# Minibinder variants against a ribonuclease P protein

Target, the ribonuclease P protein component from the Parcubacteria group: MLPKKNRLTKKNDFDRVFKKGISVFDYILGIKILKNNLPDSRFGIIVSNKISKKANERNKIKRQIRECLKKINPKIILPIDCVIITLAPIKNSKFIEMEKTIKVVFNRLNNKIKIQ

Starting design, a 70-residue minibinder: DLFEGMREFVFEAERTGNLILIPFAEVLVDFILEIAEEEGDESAKEELAYGEAWYLEKAAEFRASERARD

Structure prediction before any mutation:
């Protein structure tokens, strides 16, 4: 489980990431990141009601993504605020597909700015 | 802010032809509404309604322009 210190929850922090952040996109999710001045990276996950109207299903998607982030986070040397934006196809994605996508997207982000 | 992020997805899609960015704008609209409802921010809800109309118009213009290039 991703610790509370690694969670991005405040609107103002989301606003900063969307105003200044760097983006990489894929067909099931996209990621925006912004360097922070904290000891730890923080991750926010957006799952729209249009993906699922069932709260338990949206929370399951969030938990699956957090499991993937738990594996990525120790590799991040330069702490970031990171927003993950999910799209409708993620509802039908297997966990292994989410994991592969997240790894690919973070590799692309690292090529744009060196965070690992 | 989040409204700027939504608009940037639409503008970038129009500029580059990258249609995948339009669904991201849709997700942001829903996220902004969710926050406004949690905070009881009626002004943000009204701003979103105007922004949503603008977004829908831009998405339609972009889709029509792309079909013309086929």

The target site combines strand residues (Phe25, Leu29, Gly30, Ile46, Ile85, Thr86), helical residues (Lys11, Phe14, Asp15, Phe18, Lys19) and loop residues (Asp26, Tyr27, Ser48, Lys50, Leu87). The starting binder meets it mainly through helix 2, with help from helix 1 and the N-terminus.

Structures and outcomes alike are computed rather than measured, with each effect drawn from a comparison of predicted interfaces. Every round modifies the current lead, initially the starting design, and is judged against it. Replacements always refer to the binder.

Round 1. Ile20→Phe and Phe24→Val both alter helix 2. Ile20 touches target Asp26 and Tyr27, while Phe24 lies against target Phe25, Leu29, Gly30, Ile85 and Leu87. The model output for the pair is greatly impaired binding. No reliable pose emerges. Valine may leave much of the ring's space empty, though the two effects cannot be separated.

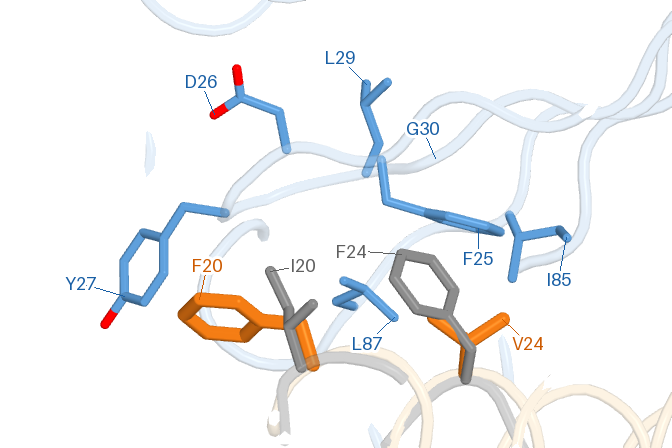
Phe24→Val and Ile20→Phe, with old side chains gray, new ones orange and target residues, including Phe25, Tyr27 and Ile85, blue. In every panel, a dashed line is a polar contact in that particular model; only those that persist from model to model count as bonds in the text.

Round 2. Leu21→Val and Glu39→Phe change helix 2 where Leu21 meets target Phe25 and Glu39 grazes target Lys11. If both are introduced, the predicted verdict for binding is severe impairment. The binder's placement becomes uncertain. Valine's shorter reach and weaker preference for helices could contribute.

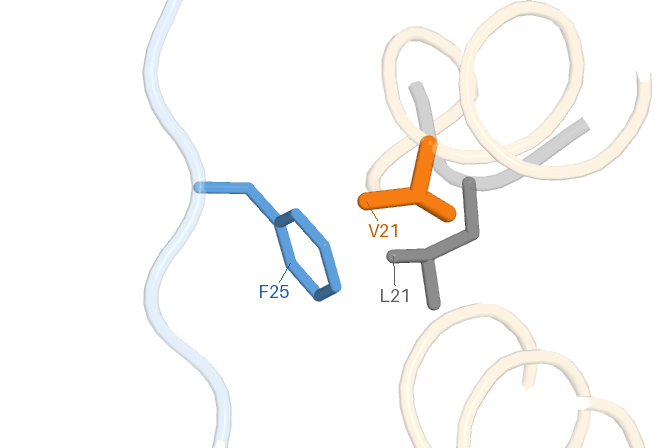
Leu21→Val beside target Phe25.

Round 3. Phe24→Leu replaces the ring over the target's strands, and Phe31→Tyr adds a hydroxyl to the helix 2 ring touching target Phe14 and Ile46. Binding after these replacements is predicted to be much weaker. The new contacts are unresolved, but either lost aromatic surface or a hydroxyl among nonpolar neighbours could be costly.

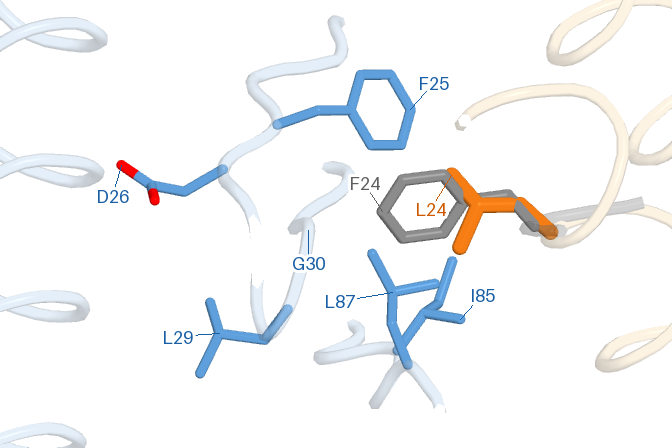
Phe24→Leu with target Phe25, Leu29, Gly30, Ile85 and Leu87.

Round 4. Leu28→Phe enlarges a helix 2 residue that rests against target Phe18. The model indicates impaired binding. It offers no dependable arrangement of the complex, but a rigid ring may fit poorly in the space leucine occupies.

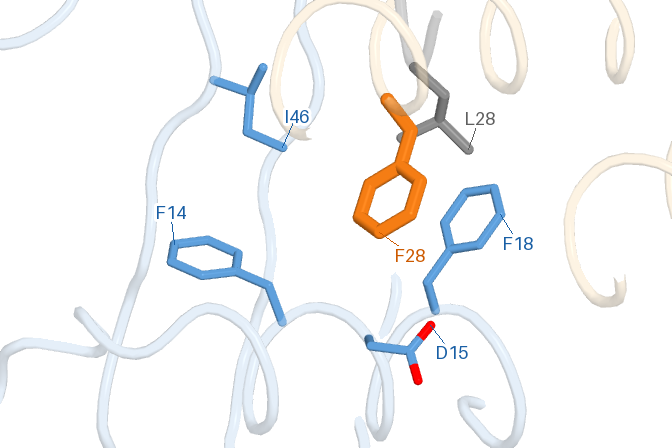
Leu28→Phe near target Phe14, Asp15, Phe18 and Ile46.

Round 5. Phe24→Trp and Leu28→Trp enlarge the residues facing the target's strands and its Phe18, respectively. With both introduced, binding is expected to suffer greatly. The modelled binder has no clear seat on the target, possibly because bulky rings one helical turn apart crowd the interface.

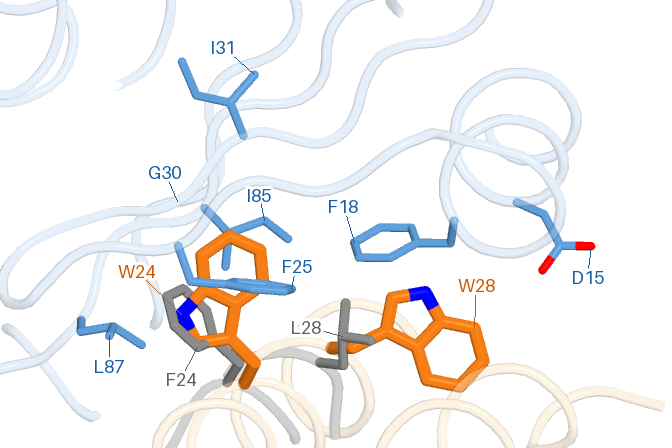
Phe24→Trp and Leu28→Trp among target Phe18, Phe25, Gly30 and Ile85.

Round 6. Phe24→Leu is paired with Glu39→Trp, changing the ring beside target Phe25 and Ile85 and the glutamate that brushes target Lys11. Predicted binding afterwards is far weaker. No trustworthy contacts can be read. Leu24 is shared with round 3, which casts suspicion on it, although neither round tests it alone.

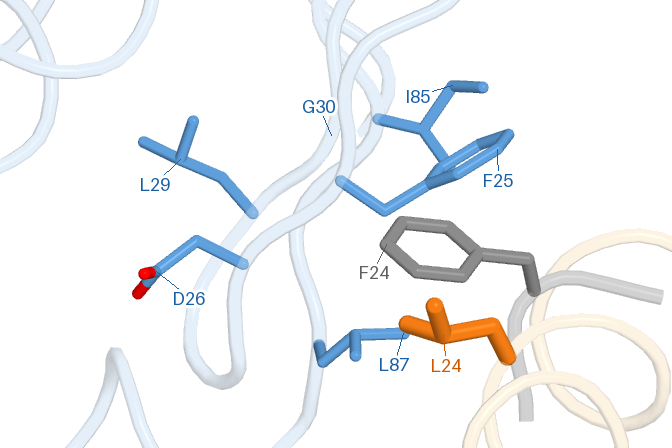
Phe24→Leu, laid onto the earlier design's pose, with target Phe25, Leu29, Ile85 and Leu87.

Round 7. Leu2→Met accompanies Phe31→Tyr. Leu2, in helix 1, touches target Phe18 and hydrogen-bonds through its backbone to target Asp15, while Phe31 meets target Phe14 and Ile46. The model output is impaired binding. The pose is too uncertain to show whether the more flexible methionine or the more polar tyrosine is responsible.

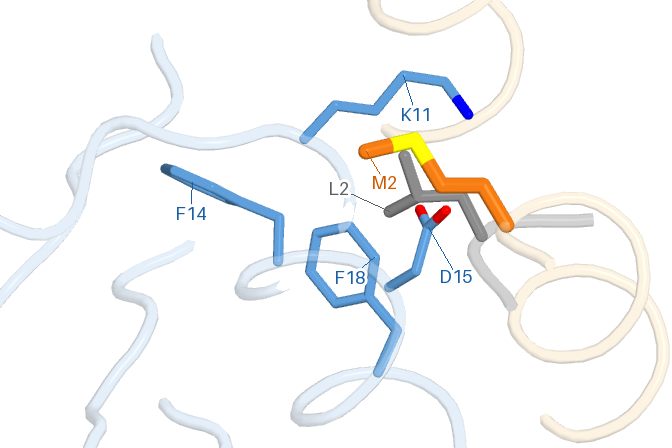
Leu2→Met near target Lys11, Phe14, Asp15 and Phe18.

Round 8. Leu2→Val shortens the side chain that reaches target Phe18. If it is introduced, the computed verdict for binding is impairment. The geometry is left unsettled. Valine could still make the backbone bond to target Asp15, so reduced reach or branching near the backbone is the likelier cause.

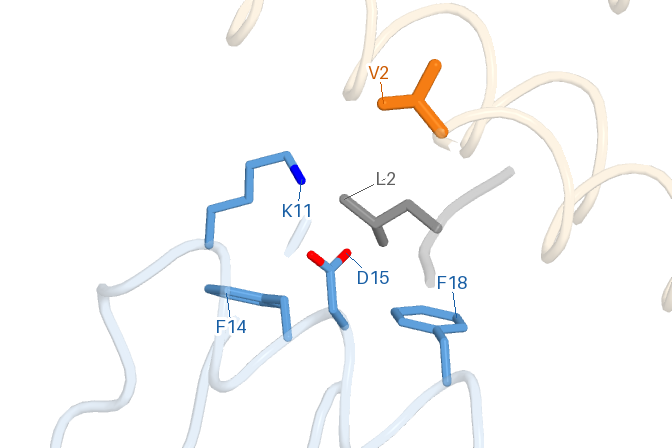
Leu2→Val, laid onto the earlier design's pose, with target Phe14, Asp15 and Phe18.

Round 9. Phe24→Ile changes only the ring touching target Phe25, Leu29, Gly30, Ile85 and Leu87. Binding after this replacement is modelled as weaker. Although no firm pose results, the outcome suggests that hydrophobicity alone is not enough and that a flat ring suits this surface.

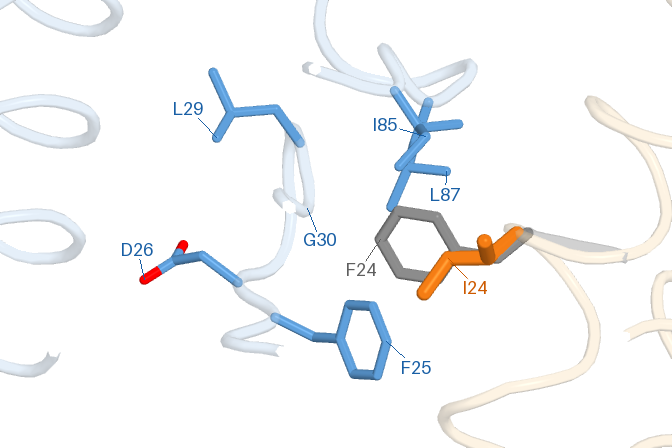
Phe24→Ile with target Phe25, Leu29, Gly30, Ile85 and Leu87.

Round 10. Leu28→Lys puts a charge where leucine meets target Phe18. The model reports greatly impaired binding, and the starting design remains the current lead. The complex is poorly defined, but burying a charge against a nonpolar patch is a plausible penalty.

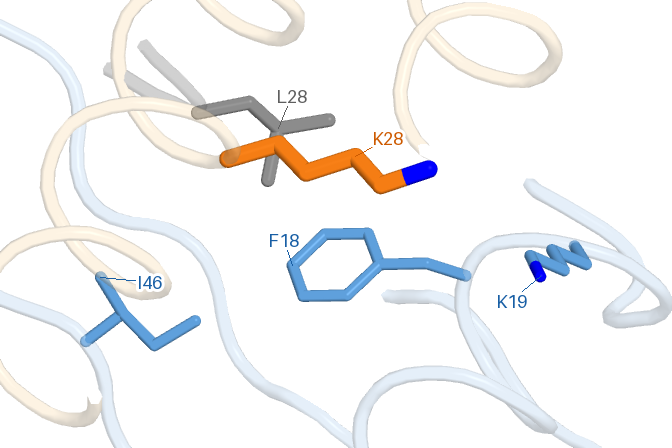
Leu28→Lys near target Phe18, Lys19 and Ile46.

Round 11. Phe24→Tyr adds a hydroxyl to the ring on the target's strands, and Asp70→Gln changes the C-terminal residue, which has no steady target contact. If both are introduced, the predicted verdict for binding is improvement, and this variant becomes the current lead. Tyr24 keeps the ring's contacts and hydrogen-bonds to the backbone of target Asp26, Leu29 and Gly30. Binder Phe9 loses touch with target Phe18 and Ile85, and Gln70 makes no lasting contact. The hydroxyl probably anchors the ring to the target's main chain, though the pairing leaves this unproven.

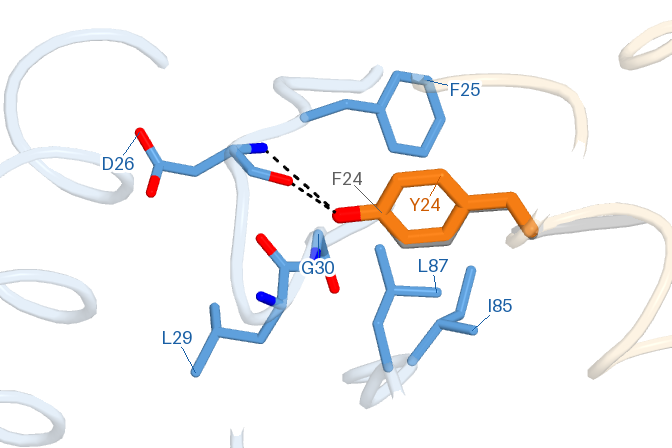
Phe24→Tyr with target Phe25, Asp26, Leu29 and Gly30.

Round 12. Phe9→Asp in helix 1 and Leu21→Tyr in helix 2 replace residues that both touch target Phe25. Binding after the pair is predicted to be much weaker, and neither is kept. No credible pose is available. An acid beside the target's ring, a bulkier neighbour, or both may disrupt the hydrophobic cluster.

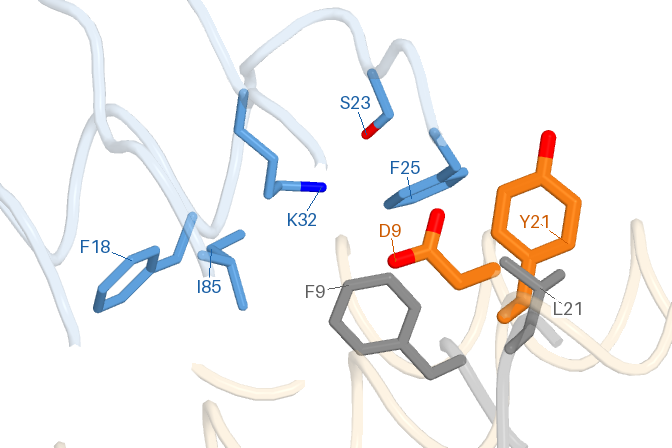
Phe9→Asp and Leu21→Tyr near target Phe18, Phe25, Lys32 and Ile85.

Round 13. Asp1→Ser changes the N-terminal residue, which lies against target Asp15. The model output is improved binding, so Ser1 joins the current lead. It keeps that contact and adds a hydrogen bond between its backbone and that of target Asp15. Binder Phe9 regains target Ile85, while binder Ile20 loses target Asp26. Removing the repulsion between acids likely lets the terminus settle closer.

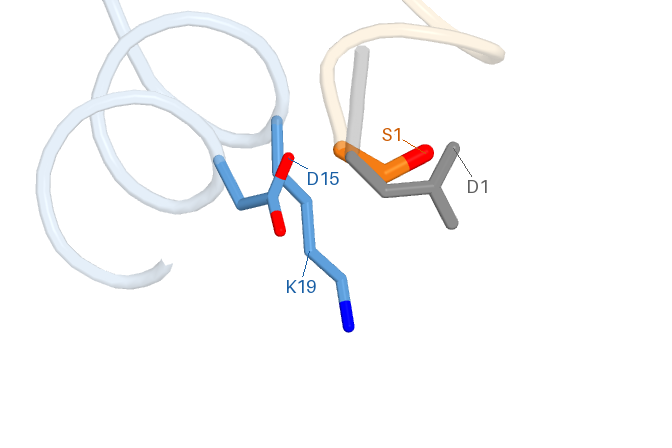
Asp1→Ser beside target Asp15 and Lys19.

Round 14. Leu33→Arg in helix 2 and Ala44→Leu in helix 3 alter residues with no consistent target contact. With both introduced, binding is expected to improve, and both are carried forward. Leu44 reaches target Lys11, and binder Leu2 gains contact with target Phe14. Arg33 sits near target Lys50, a like charge. The added packing may outweigh that repulsion, but neither replacement is tested alone.

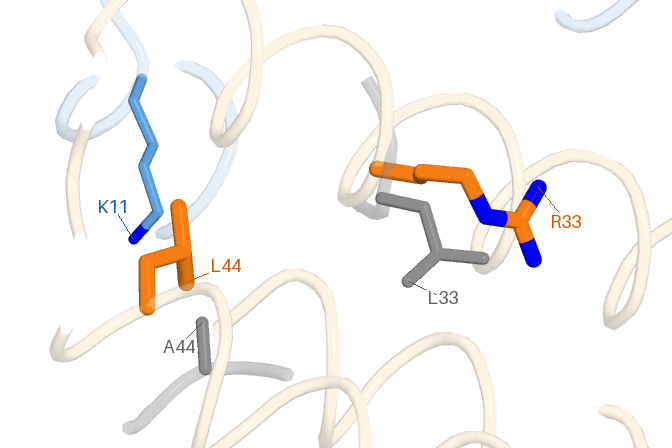
Ala44→Leu and Leu33→Arg with target Lys11.

Round 15. Asp30→Tyr replaces a helix 2 acid that hydrogen-bonds to target Ser48 and forms a salt bridge with target Lys50. Computed binding afterwards is weaker, so Asp30 stays. Tyr30 still touches Lys50 but makes neither polar interaction, which probably explains the decline. Binder Leu2 and Val27 also lose target Phe14 and Ile46, respectively, and binder Arg33 is no longer close to Lys50.

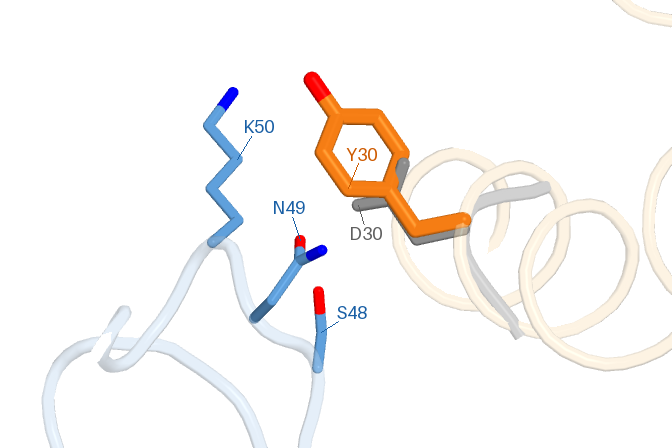
Asp30→Tyr beside target Ser48, Asn49 and Lys50.

Round 16. Leu2→Phe enlarges the residue touching target Phe14 and Phe18, and Tyr24→Trp replaces the residue bonded to the backbone of target Asp26, Leu29 and Gly30. The model gives severely impaired binding, and the current lead stands. The binder cannot be placed with confidence. Tryptophan lacks tyrosine's hydroxyl, and either larger side chain may cause crowding.

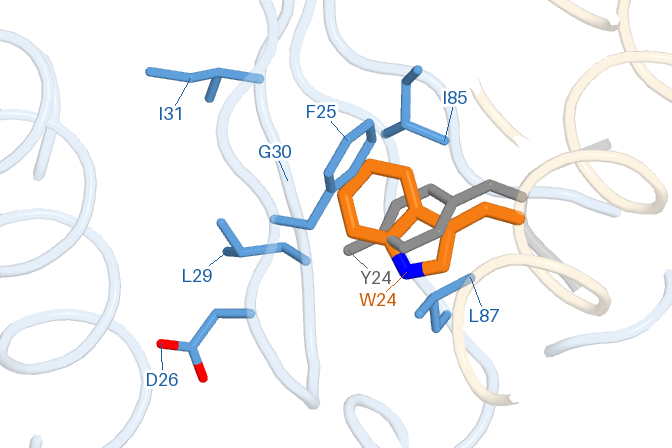
Tyr24→Trp with target Phe25, Asp26, Leu29 and Gly30.

Round 17. Phe62→Ile changes a helix 3 residue that makes no steady contact with the target. If it is introduced, the predicted verdict for binding is improvement, and it is kept. Ile62 makes no such contact either, so the interface does not explain the gain.

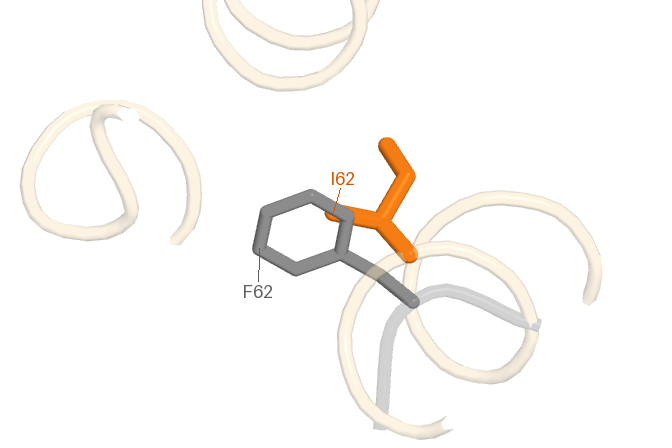
Phe62→Ile, with no target residue close enough to be drawn.

The best design overall carries Asp1→Ser, Phe24→Tyr, Leu33→Arg, Ala44→Leu, Phe62→Ile and Asp70→Gln. Its predicted binding ranks far above that of the start, and its interface is modelled with confidence.

Final sequence: SLFEGMREFVFEAERTGNLILIPYAEVLVDFIREIAEEEGDESLKEELAYGEAWYLEKAAEIRASERARQ

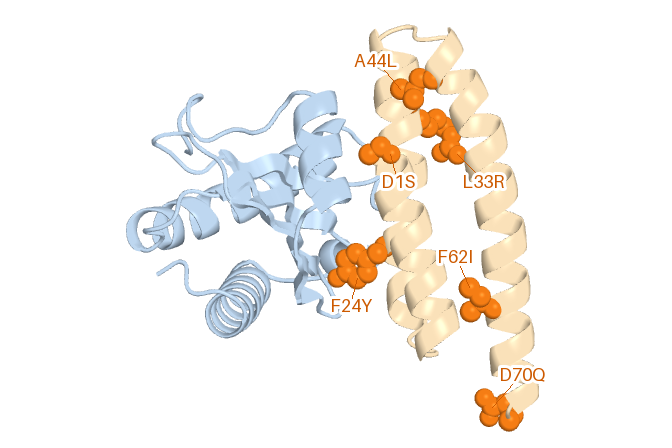
The final complex, with the target pale blue, the binder pale orange and side chains that differ from the start as orange spheres.

Against this target, the predictions favor a hydrophobic helix face with well-placed polar groups. At its centre is binder Tyr24, whose ring covers the strand surface within hydrogen-bonding reach of the target backbone. Leucine is preferred at binder positions 2 and 28, beside target Phe18. The best design also retains Phe9 and Leu21 against target Phe25, and Val27 and Phe31 against target Ile46.

At the edges, the predictions favor Asp30 facing target Ser48 and Lys50, and a small neutral residue at position 1 beside target Asp15. Binder Glu26 also forms a salt bridge with Lys50 in the final model, and Leu44 may help by reaching target Lys11.

Tested alone, isoleucine at binder position 24, valine at 2, phenylalanine or lysine at 28 and tyrosine at 30 are all disfavored. Valine, leucine or tryptophan at 24, tyrosine at 31 and an acid at 9 also look best avoided, although that evidence comes only from paired replacements.